Target, a bacterial RelE/ParE family toxin of a type II toxin-antitoxin system: MNGIVRRRASARRDLVMNARYFAREAGFTVANRFLDAVETTLDQLARQPGLGTRYELESDVVGELRVFPVTRFRKHLIFYRSIDGGIELVRVLHGAREIHPLLAKEFGIDDTVPDADE

Starting nanobody (VHH), numbered sequentially along the chain: QVQLVESGGGLVQPGGSLRLSCAASGSLSSILYMGWYRQAPGKQRELVAHISIDGSTKYADSVKGRFTISRDNAKNTVYLQMNSLKPEDTAVYYCNEPPPVGFRGGAIWIDDDDSWGQGTQVTVSS

Computed backbone of the complex, before any changes:
């Protein structure tokens, strides 16, 4: 049975920016492989939302946020939540970025960490 | 933000042809992927065709050989040439930047309704 992926606008923007990075640095063939890998990974998560590891933010407002790496592009992390019938895709972020401030900003949580370099 | 406007729909007889246009506004030339989607009454929106910036294309099985997606980067416009139209092609057609979506029978993608334009109606009827 097919699951549902509901996409936040920020996640769509992430996918565009990640694909642009790969197109610039490695060419369009690699950018296409990245997006195909994201689709493959999201298909799996939509069927099995519990596969990702819990990711803790300071606020219970967020609910159960989970993280799972993109297959074959394991430095890129999918942040998602379970919803009825599938998942909500929250962000797709490179693991070297300052993840916590970006997620806090995504959910409107007060964040005392400086974010000037975002 | 790039805004997308669909046009070119209409009423045609079975076997007829239409060419849809998706005009992008704004100054960004960074749209790597463009897709055409359609939604028939009472059905989920489905991906019909997509084209990447390198020109590679993919099509839903139901339209292969009849529809052709193409891209004019200088005009920031994507086209959908629809030939040999059938009554089951009747739908509102939308263009959007595709994330990876289900040509392979995978997950069903849902964006918030305010992520879509007005679309362009295609009606295939005798």
């Amino acid at each position: 049975m097919n699951g549902i992926v509901r996409r936040r606008a920020s996640a769509r923007r992430d996918l565009v920016m990640n694909a642009r990075y790969f197109a610039r640095e490695a060419g369009f063939t690699v950018a296409n492989r990245f997006l195909d890998a994201v689709e493959t990974t999201l298909d799996q998560l939509a069927r099995q939302p519990g596969l990702g590891t819990r990711y803790e933010l300071e606020s219970d407002v967020v609910g159960e946020l989970r993280v799972f790496p993109v297959t074959r592009f394991r430095k890129h992390l999918i942040f998602y939540r379970s919803i009825d019938g599938g998942i909500e895709l929250v962000r797709v972020l490179h693991g070297a970025r300052e993840i916590h401030p970006l997620l806090a900003k995504e959910f409107g949580i007060d964040d005392t960490v400086p974010d000037a370099d975002e | 933000q790039v805004q997308l406007v669909e046009s070119g729909g209409g009423l045609v007889q079975p076997g007829g042809s239409l060419r849809l246009s998706c005009a992008a506004s704004g100054s960004l030339s960074s749209i790597l992927y463009m897709g055409w989607y359609r939604q028939a009454p009472g059905k989920q929106r489905e991906l019909v065709a997509h084209i990447s910036i390198d020109g590679s294309t993919k099509y839903a099985d139901s339209v292969k050989g009849r529809f052709t997606i193409s891209r004019d980067n200088a005009k920031n416009t994507v086209y959908l040439q629809m030939n040999s139209l059938k009554p089951e092609d009747t739908a509102v057609y939308y263009c959007n930047e595709p994330p990876p979506v289900g040509f392979r029978g995978g997950a069903i993608w849902i964006d918030d309704d305010d992520s879509w334009g007005q679309g362009t109606q295609v009606t295939v009827s005798s």

All structures and binding effects described here were predicted by computer, and none is an experimental measurement.

## Round 1: L32H and G106Q

Two changes were made to the starting design, which served as the first reference. In the binder's CDR1, L32 had packed against target A19, R20 and F28, while G106 in CDR3 had only grazed target N2 and D43.

The variant was predicted to bind far worse and was dropped. It could not be placed reliably on the target, so its contacts were unknown. A polar histidine may have suited the largely nonpolar patch poorly, or the loop may have needed glycine's flexibility, but the two effects could not be separated.

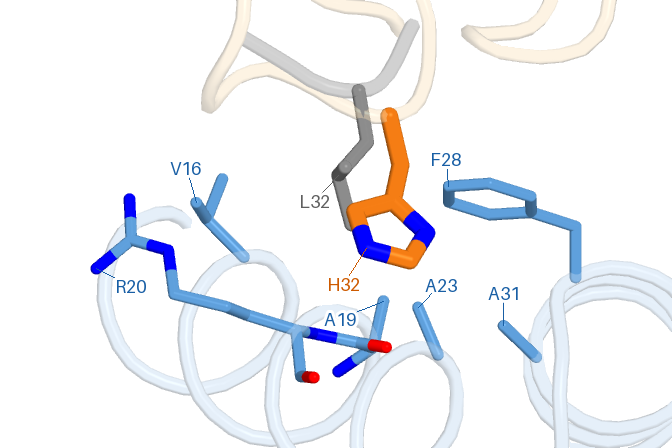
L32H laid onto the earlier design's pose near target A19, R20 and F28, with the old side chain in gray, the new one in orange and target residues in blue. These views use one predicted model apiece and draw its polar contacts as dashes; only those that persist from model to model count as bonds in the text.

## Round 2: P98S and V101I

Both changes fell in CDR3. Binder P98 had made marginal contact with target R7, as had binder V101 with target E39.

Predicted affinity was far higher, and this variant became the reference. I101 now packed against target E39, whereas S98 only brushed target R12. Binder Y33 and S52 gained packing on target F28, and binder S30 lost its backbone hydrogen bond to target R20. Isoleucine's extra carbon probably reached the aliphatic part of the glutamate, and removing a proline may have let the loop settle. Neither change could be credited alone.

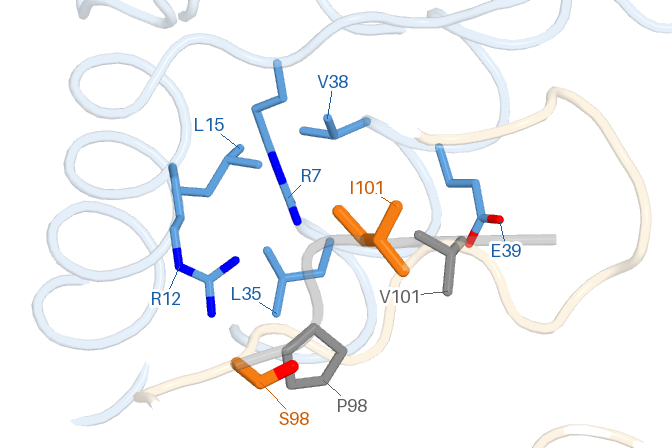
V101I and P98S, shown with target R7, R12, L35, V38 and E39.

## Round 3: R104Q

In the reference, R104 of the binder's CDR3 lay along target E39, formed salt bridges with E39 and D43, and hydrogen-bonded to T40. It was replaced with neutral glutamine.

The change was predicted to impair binding and was not kept. Q104 still packed on target E39 and made a backbone hydrogen bond to it, but both salt bridges and the T40 bond were gone. Binder A107 also lost its backbone bond to target D43. This acidic stretch of helix appeared to favor a long, positively charged partner.

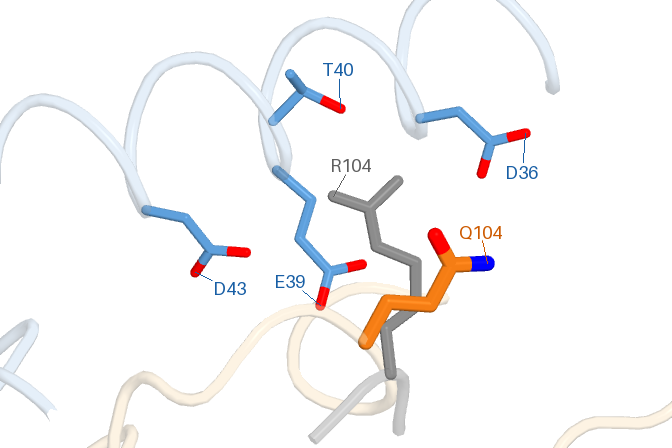
R104Q beside target D36, E39, T40 and D43.

## Round 4: N96R and R104T

Binder N96, in CDR3, had packed against target R12. It became arginine, while binder R104, the partner of target E39, T40 and D43, became threonine.

The pair scored below the reference and was set aside. R96 still packed on target R12 but brought two positive charges close together. T104 hydrogen-bonded to target E39 without replacing the salt bridges. New links from binder Y37 to target R7 and from binder K58 to target D36 evidently did not compensate. Repulsion at one site and lost attraction at the other were both plausible causes.

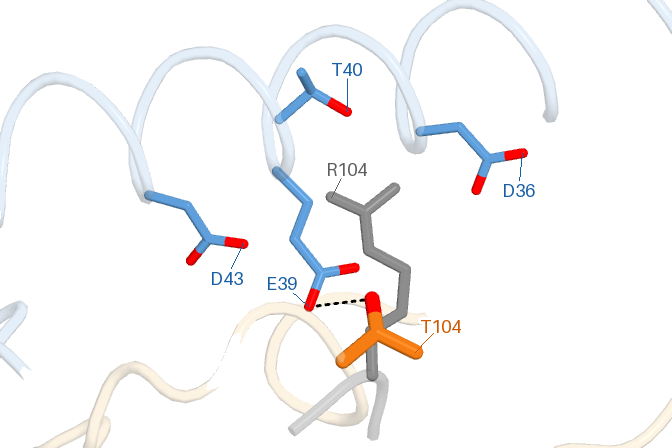
R104T with target D36, E39, T40 and D43.

## Round 5: R104E

This change reversed the charge of binder R104, which had bridged target E39 and D43 and bonded to T40.

The variant ranked worse, so the arginine stayed. E104 made only faint contact with target E39, as might be expected of a carboxylate facing acidic residues. All three replacements at this position had removed the positive charge and the salt bridges, which suggested a shared reason for their lower predicted affinity.

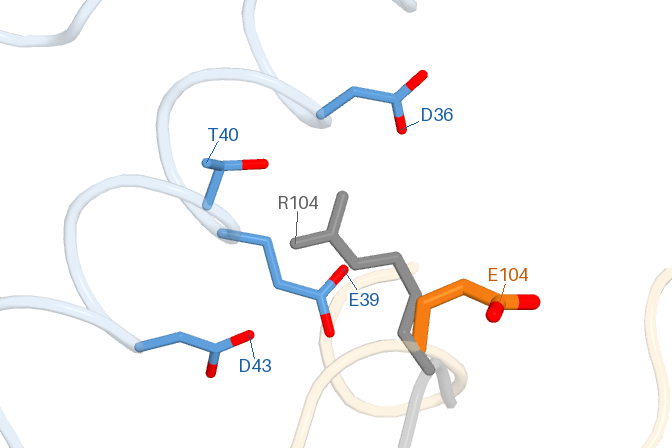
R104E next to target D36, E39, T40 and D43.

## Round 6: D112W

Binder D112, late in CDR3, had formed a main-chain hydrogen bond with target R7 and packed on R8, although it also sat near the like charge of target E88. Tryptophan took its place.

Predicted affinity was lower, and the reference was unchanged. W112 kept the main-chain bond and packed on target R6 instead of R8, while binder D113 gained a salt bridge with target R12. Binder L32 lost contact with target A23. The contacts did not clearly explain the result, though a small acid may suit these arginine-rich surroundings better than a bulky ring.

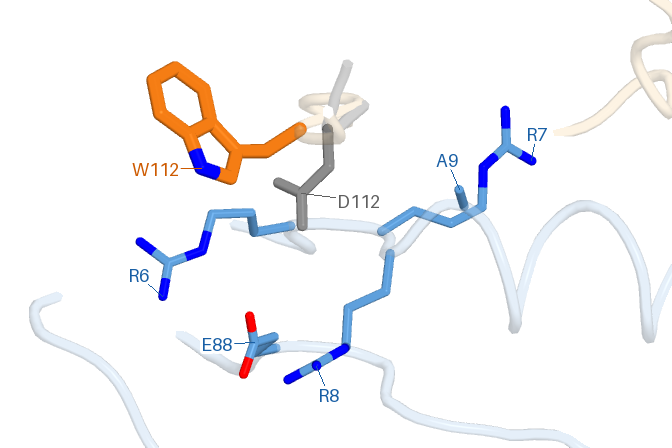
D112W among target R6, R7, R8, A9 and E88.

## Round 7: S98A

Binder S98, introduced in round 2, had been at the very edge of contact with target R12. Alanine removed its hydroxyl group.

The variant ranked about level with the reference, and serine was retained. A98 brushed target R12 just as lightly. The hydroxyl therefore seemed dispensable, and any benefit from this position in round 2 more likely came from losing the proline.

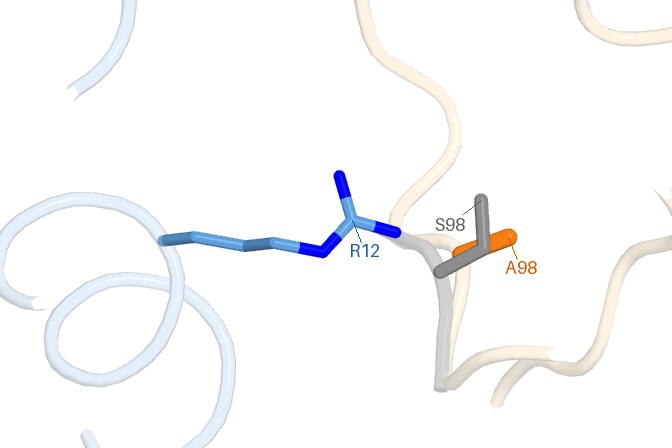
S98A near target R12.

## Round 8: W109Y

In the binder's CDR3, W109 had packed against V5 and R7 on a target strand and L42 on a helix. It was exchanged for the smaller aromatic tyrosine.

This change was predicted to improve binding and was carried into the new reference. Y109 preserved all three packing contacts and added a hydrogen bond to target D43. Nearby, binder I101 gained packing on target V38, binder R104 gained a backbone bond to target E39, and binder A107 traded its backbone bond to target D43 for packing. Tyrosine probably fitted because its ring covered the nonpolar surface while its hydroxyl reached the acid at the rim.

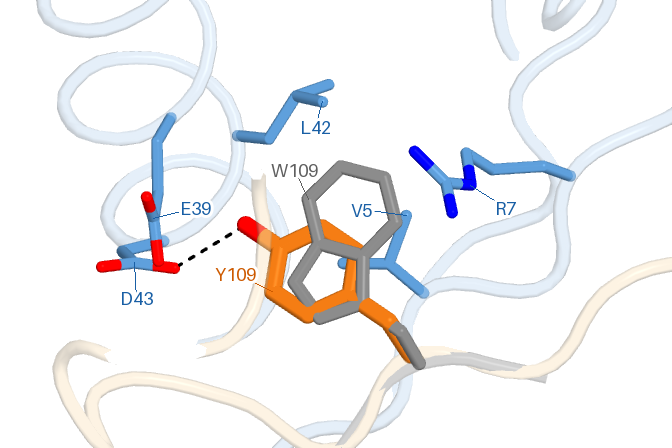
W109Y with target V5, R7, E39, L42 and D43.

## Round 9: I110W

Binder I110 had packed on target I4, and its main chain had paired with V5 and R7 in the manner of a β-sheet. A much larger tryptophan was substituted.

The variant scored far below the reference and was discarded. The pose shifted, leaving W110 without a consistent target contact. Binder A107 now paired with target V5 and binder Y109 with target R7, while binder I108 lost its bond to target G3. The indole probably could not be accommodated beside the strand, pushing the pairing out of register.

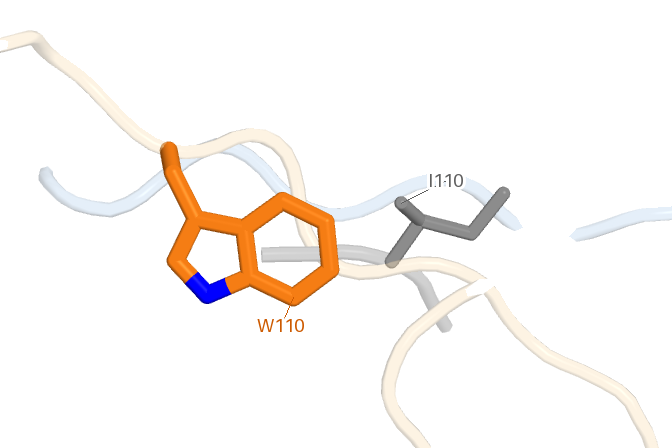
I110W, with the old binder laid onto the new pose and no target residue close enough to be drawn.

## Round 10: I110A

The same binder isoleucine, resting on target I4 and paired with V5 and R7, was next shortened to alanine.

Predicted affinity was essentially unchanged, and the reference kept I110. A110 lost the packing on target I4 but held both main-chain bonds. Together with round 9, this suggested that the position contributed mainly through its backbone, tolerating a smaller side chain but not a very bulky one.

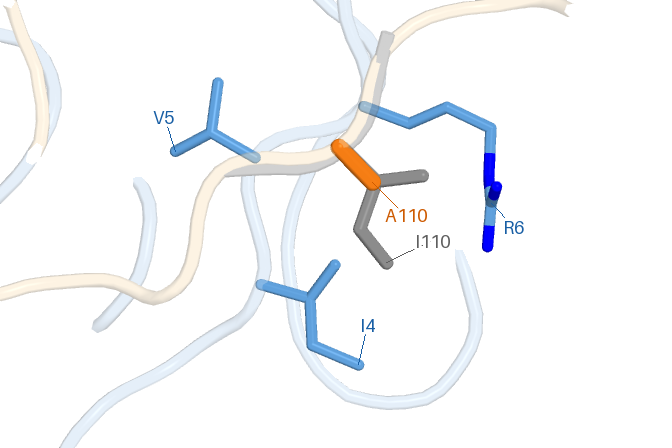
I110A alongside target I4, V5 and R6.

## Round 11: S29A

Binder S29, in CDR1, had no persistent contact with the target. It was changed to alanine.

The variant was predicted to bind about as well as the reference and was not adopted. A29 likewise stayed clear of the target, so this small substitution presumably had little to act on.

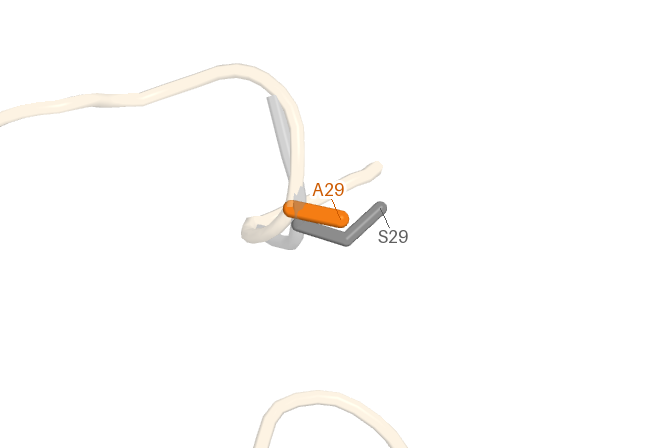
S29A, with no target residue near enough to be shown.

## Round 12: I108L

Binder I108 in CDR3 had formed main-chain hydrogen bonds with target G3 and V5. It was replaced by its isomer, leucine.

The two designs scored about the same, and isoleucine remained. L108 made the same bonds, with a few backbone contacts gained or lost in the neighboring loop. Because the pairing used main-chain atoms, the branching of the side chain apparently mattered little.

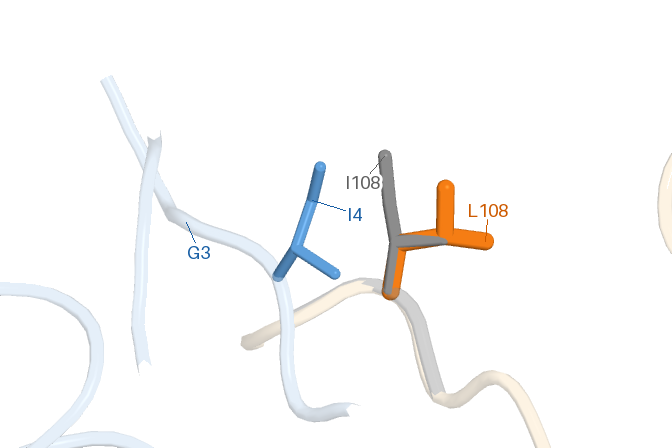
I108L beside target G3 and I4.

## Round 13: P100V

Binder P100, in CDR3, had packed against L35 on a target helix. Valine offered a nonpolar side chain of similar size without the ring.

The change was predicted to impair binding severely and was rejected. No dependable pose emerged, so there were no new contacts to examine. Since nonpolar character alone was not enough, proline's restriction of the backbone may have been what held the loop against the helix.

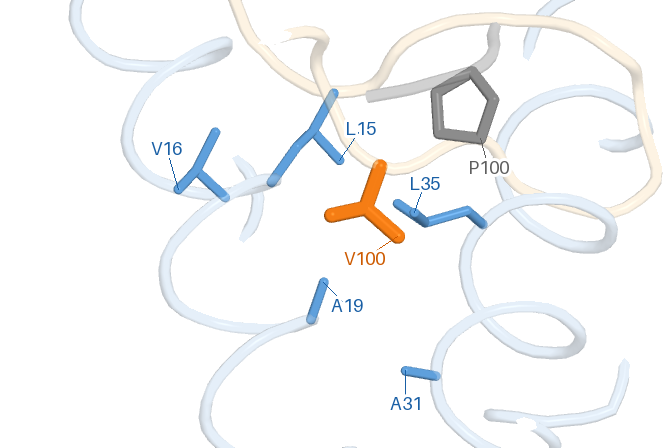
P100V laid onto the earlier design's pose, with target L15, V16, A19, A31 and L35.

## Round 14: F103P

Binder F103 in CDR3 had only skimmed target E39, but it lay between G102 and R104, which both engaged that residue. It was changed to proline.

The variant ranked far worse, leaving the reference in place. P103 had no stable target contact, and binder R104 lost its backbone bond to target E39. In CDR1, binder L32 and Y33 lost packing on target A19 and F28, respectively. Proline may have distorted the turn, or the phenyl ring may have supported the loop internally.

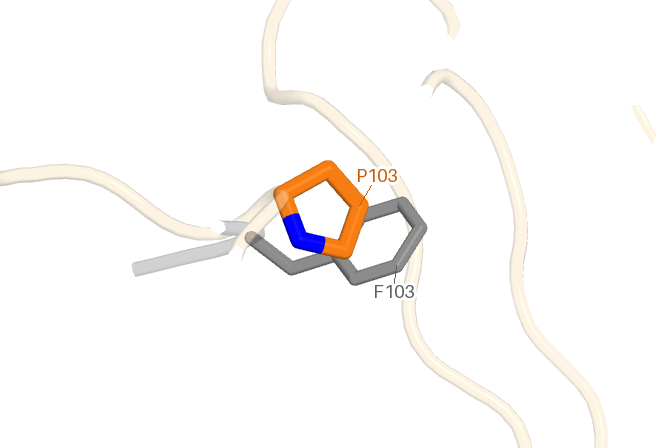
F103P, with no target residue within drawing range.

## Round 15: I53S

In the binder's CDR2, I53 had packed against target F28. It was replaced with small, polar serine.

Predicted affinity was higher, and the variant became the reference. S53 scarcely contacted target F28. Binder Y33 lost its packing on target F28 and its hydrogen bond to N32, and binder L32 came away from target A19. In exchange, binder P99 packed on target R12 and binder R104 bonded to the backbone of target D36. The local contacts did not explain the gain, although less bulk here may have let CDR3 seat better.

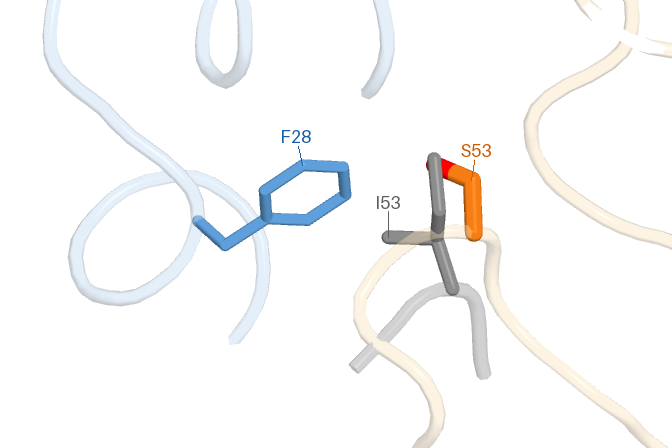
I53S next to target F28.

## The overall best design

The design from round 15 was the best, carrying I53S, P98S, V101I and W109Y. It was predicted to bind far better than the start, with a confidently modelled interface.

Final sequence: QVQLVESGGGLVQPGGSLRLSCAASGSLSSILYMGWYRQAPGKQRELVAHISSDGSTKYADSVKGRFTISRDNAKNTVYLQMNSLKPEDTAVYYCNESPPIGFRGGAIYIDDDDSWGQGTQVTVSS

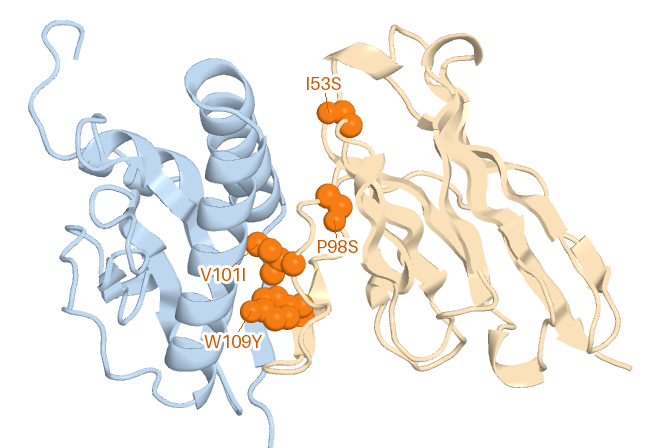
The whole final complex, with the target in pale blue, the binder in pale orange and the side chains that differ from the start as orange spheres.

## What this target wants from a binder

The predictions favored a CDR3 that paired its backbone with target G3, V5 and R7 through binder positions 108, 110 and 112. Isoleucine or leucine served at 108, isoleucine or alanine at 110, and aspartate was preferred to tryptophan at 112. Tyrosine at 109 covered target V5 and L42 while bonding to D43.

Charges were best matched to the local surface, with binder R104 facing the acidic helix around target D36, E39 and D43, and binder D111 facing target R7 and R12. Nonpolar packing came from binder P100 on target L35, I101 on target V38 and E39, and L32 and Y33 around target A19, R20 and L35. Near target F28, serine was preferred to isoleucine at binder position 53.

The predictions argued against removing the positive charge at 104, placing tryptophan at 110, swapping P100 for valine or introducing proline at 103. L32H with G106Q was also disfavored, as was N96R with R104T, though each was tested only as a pair.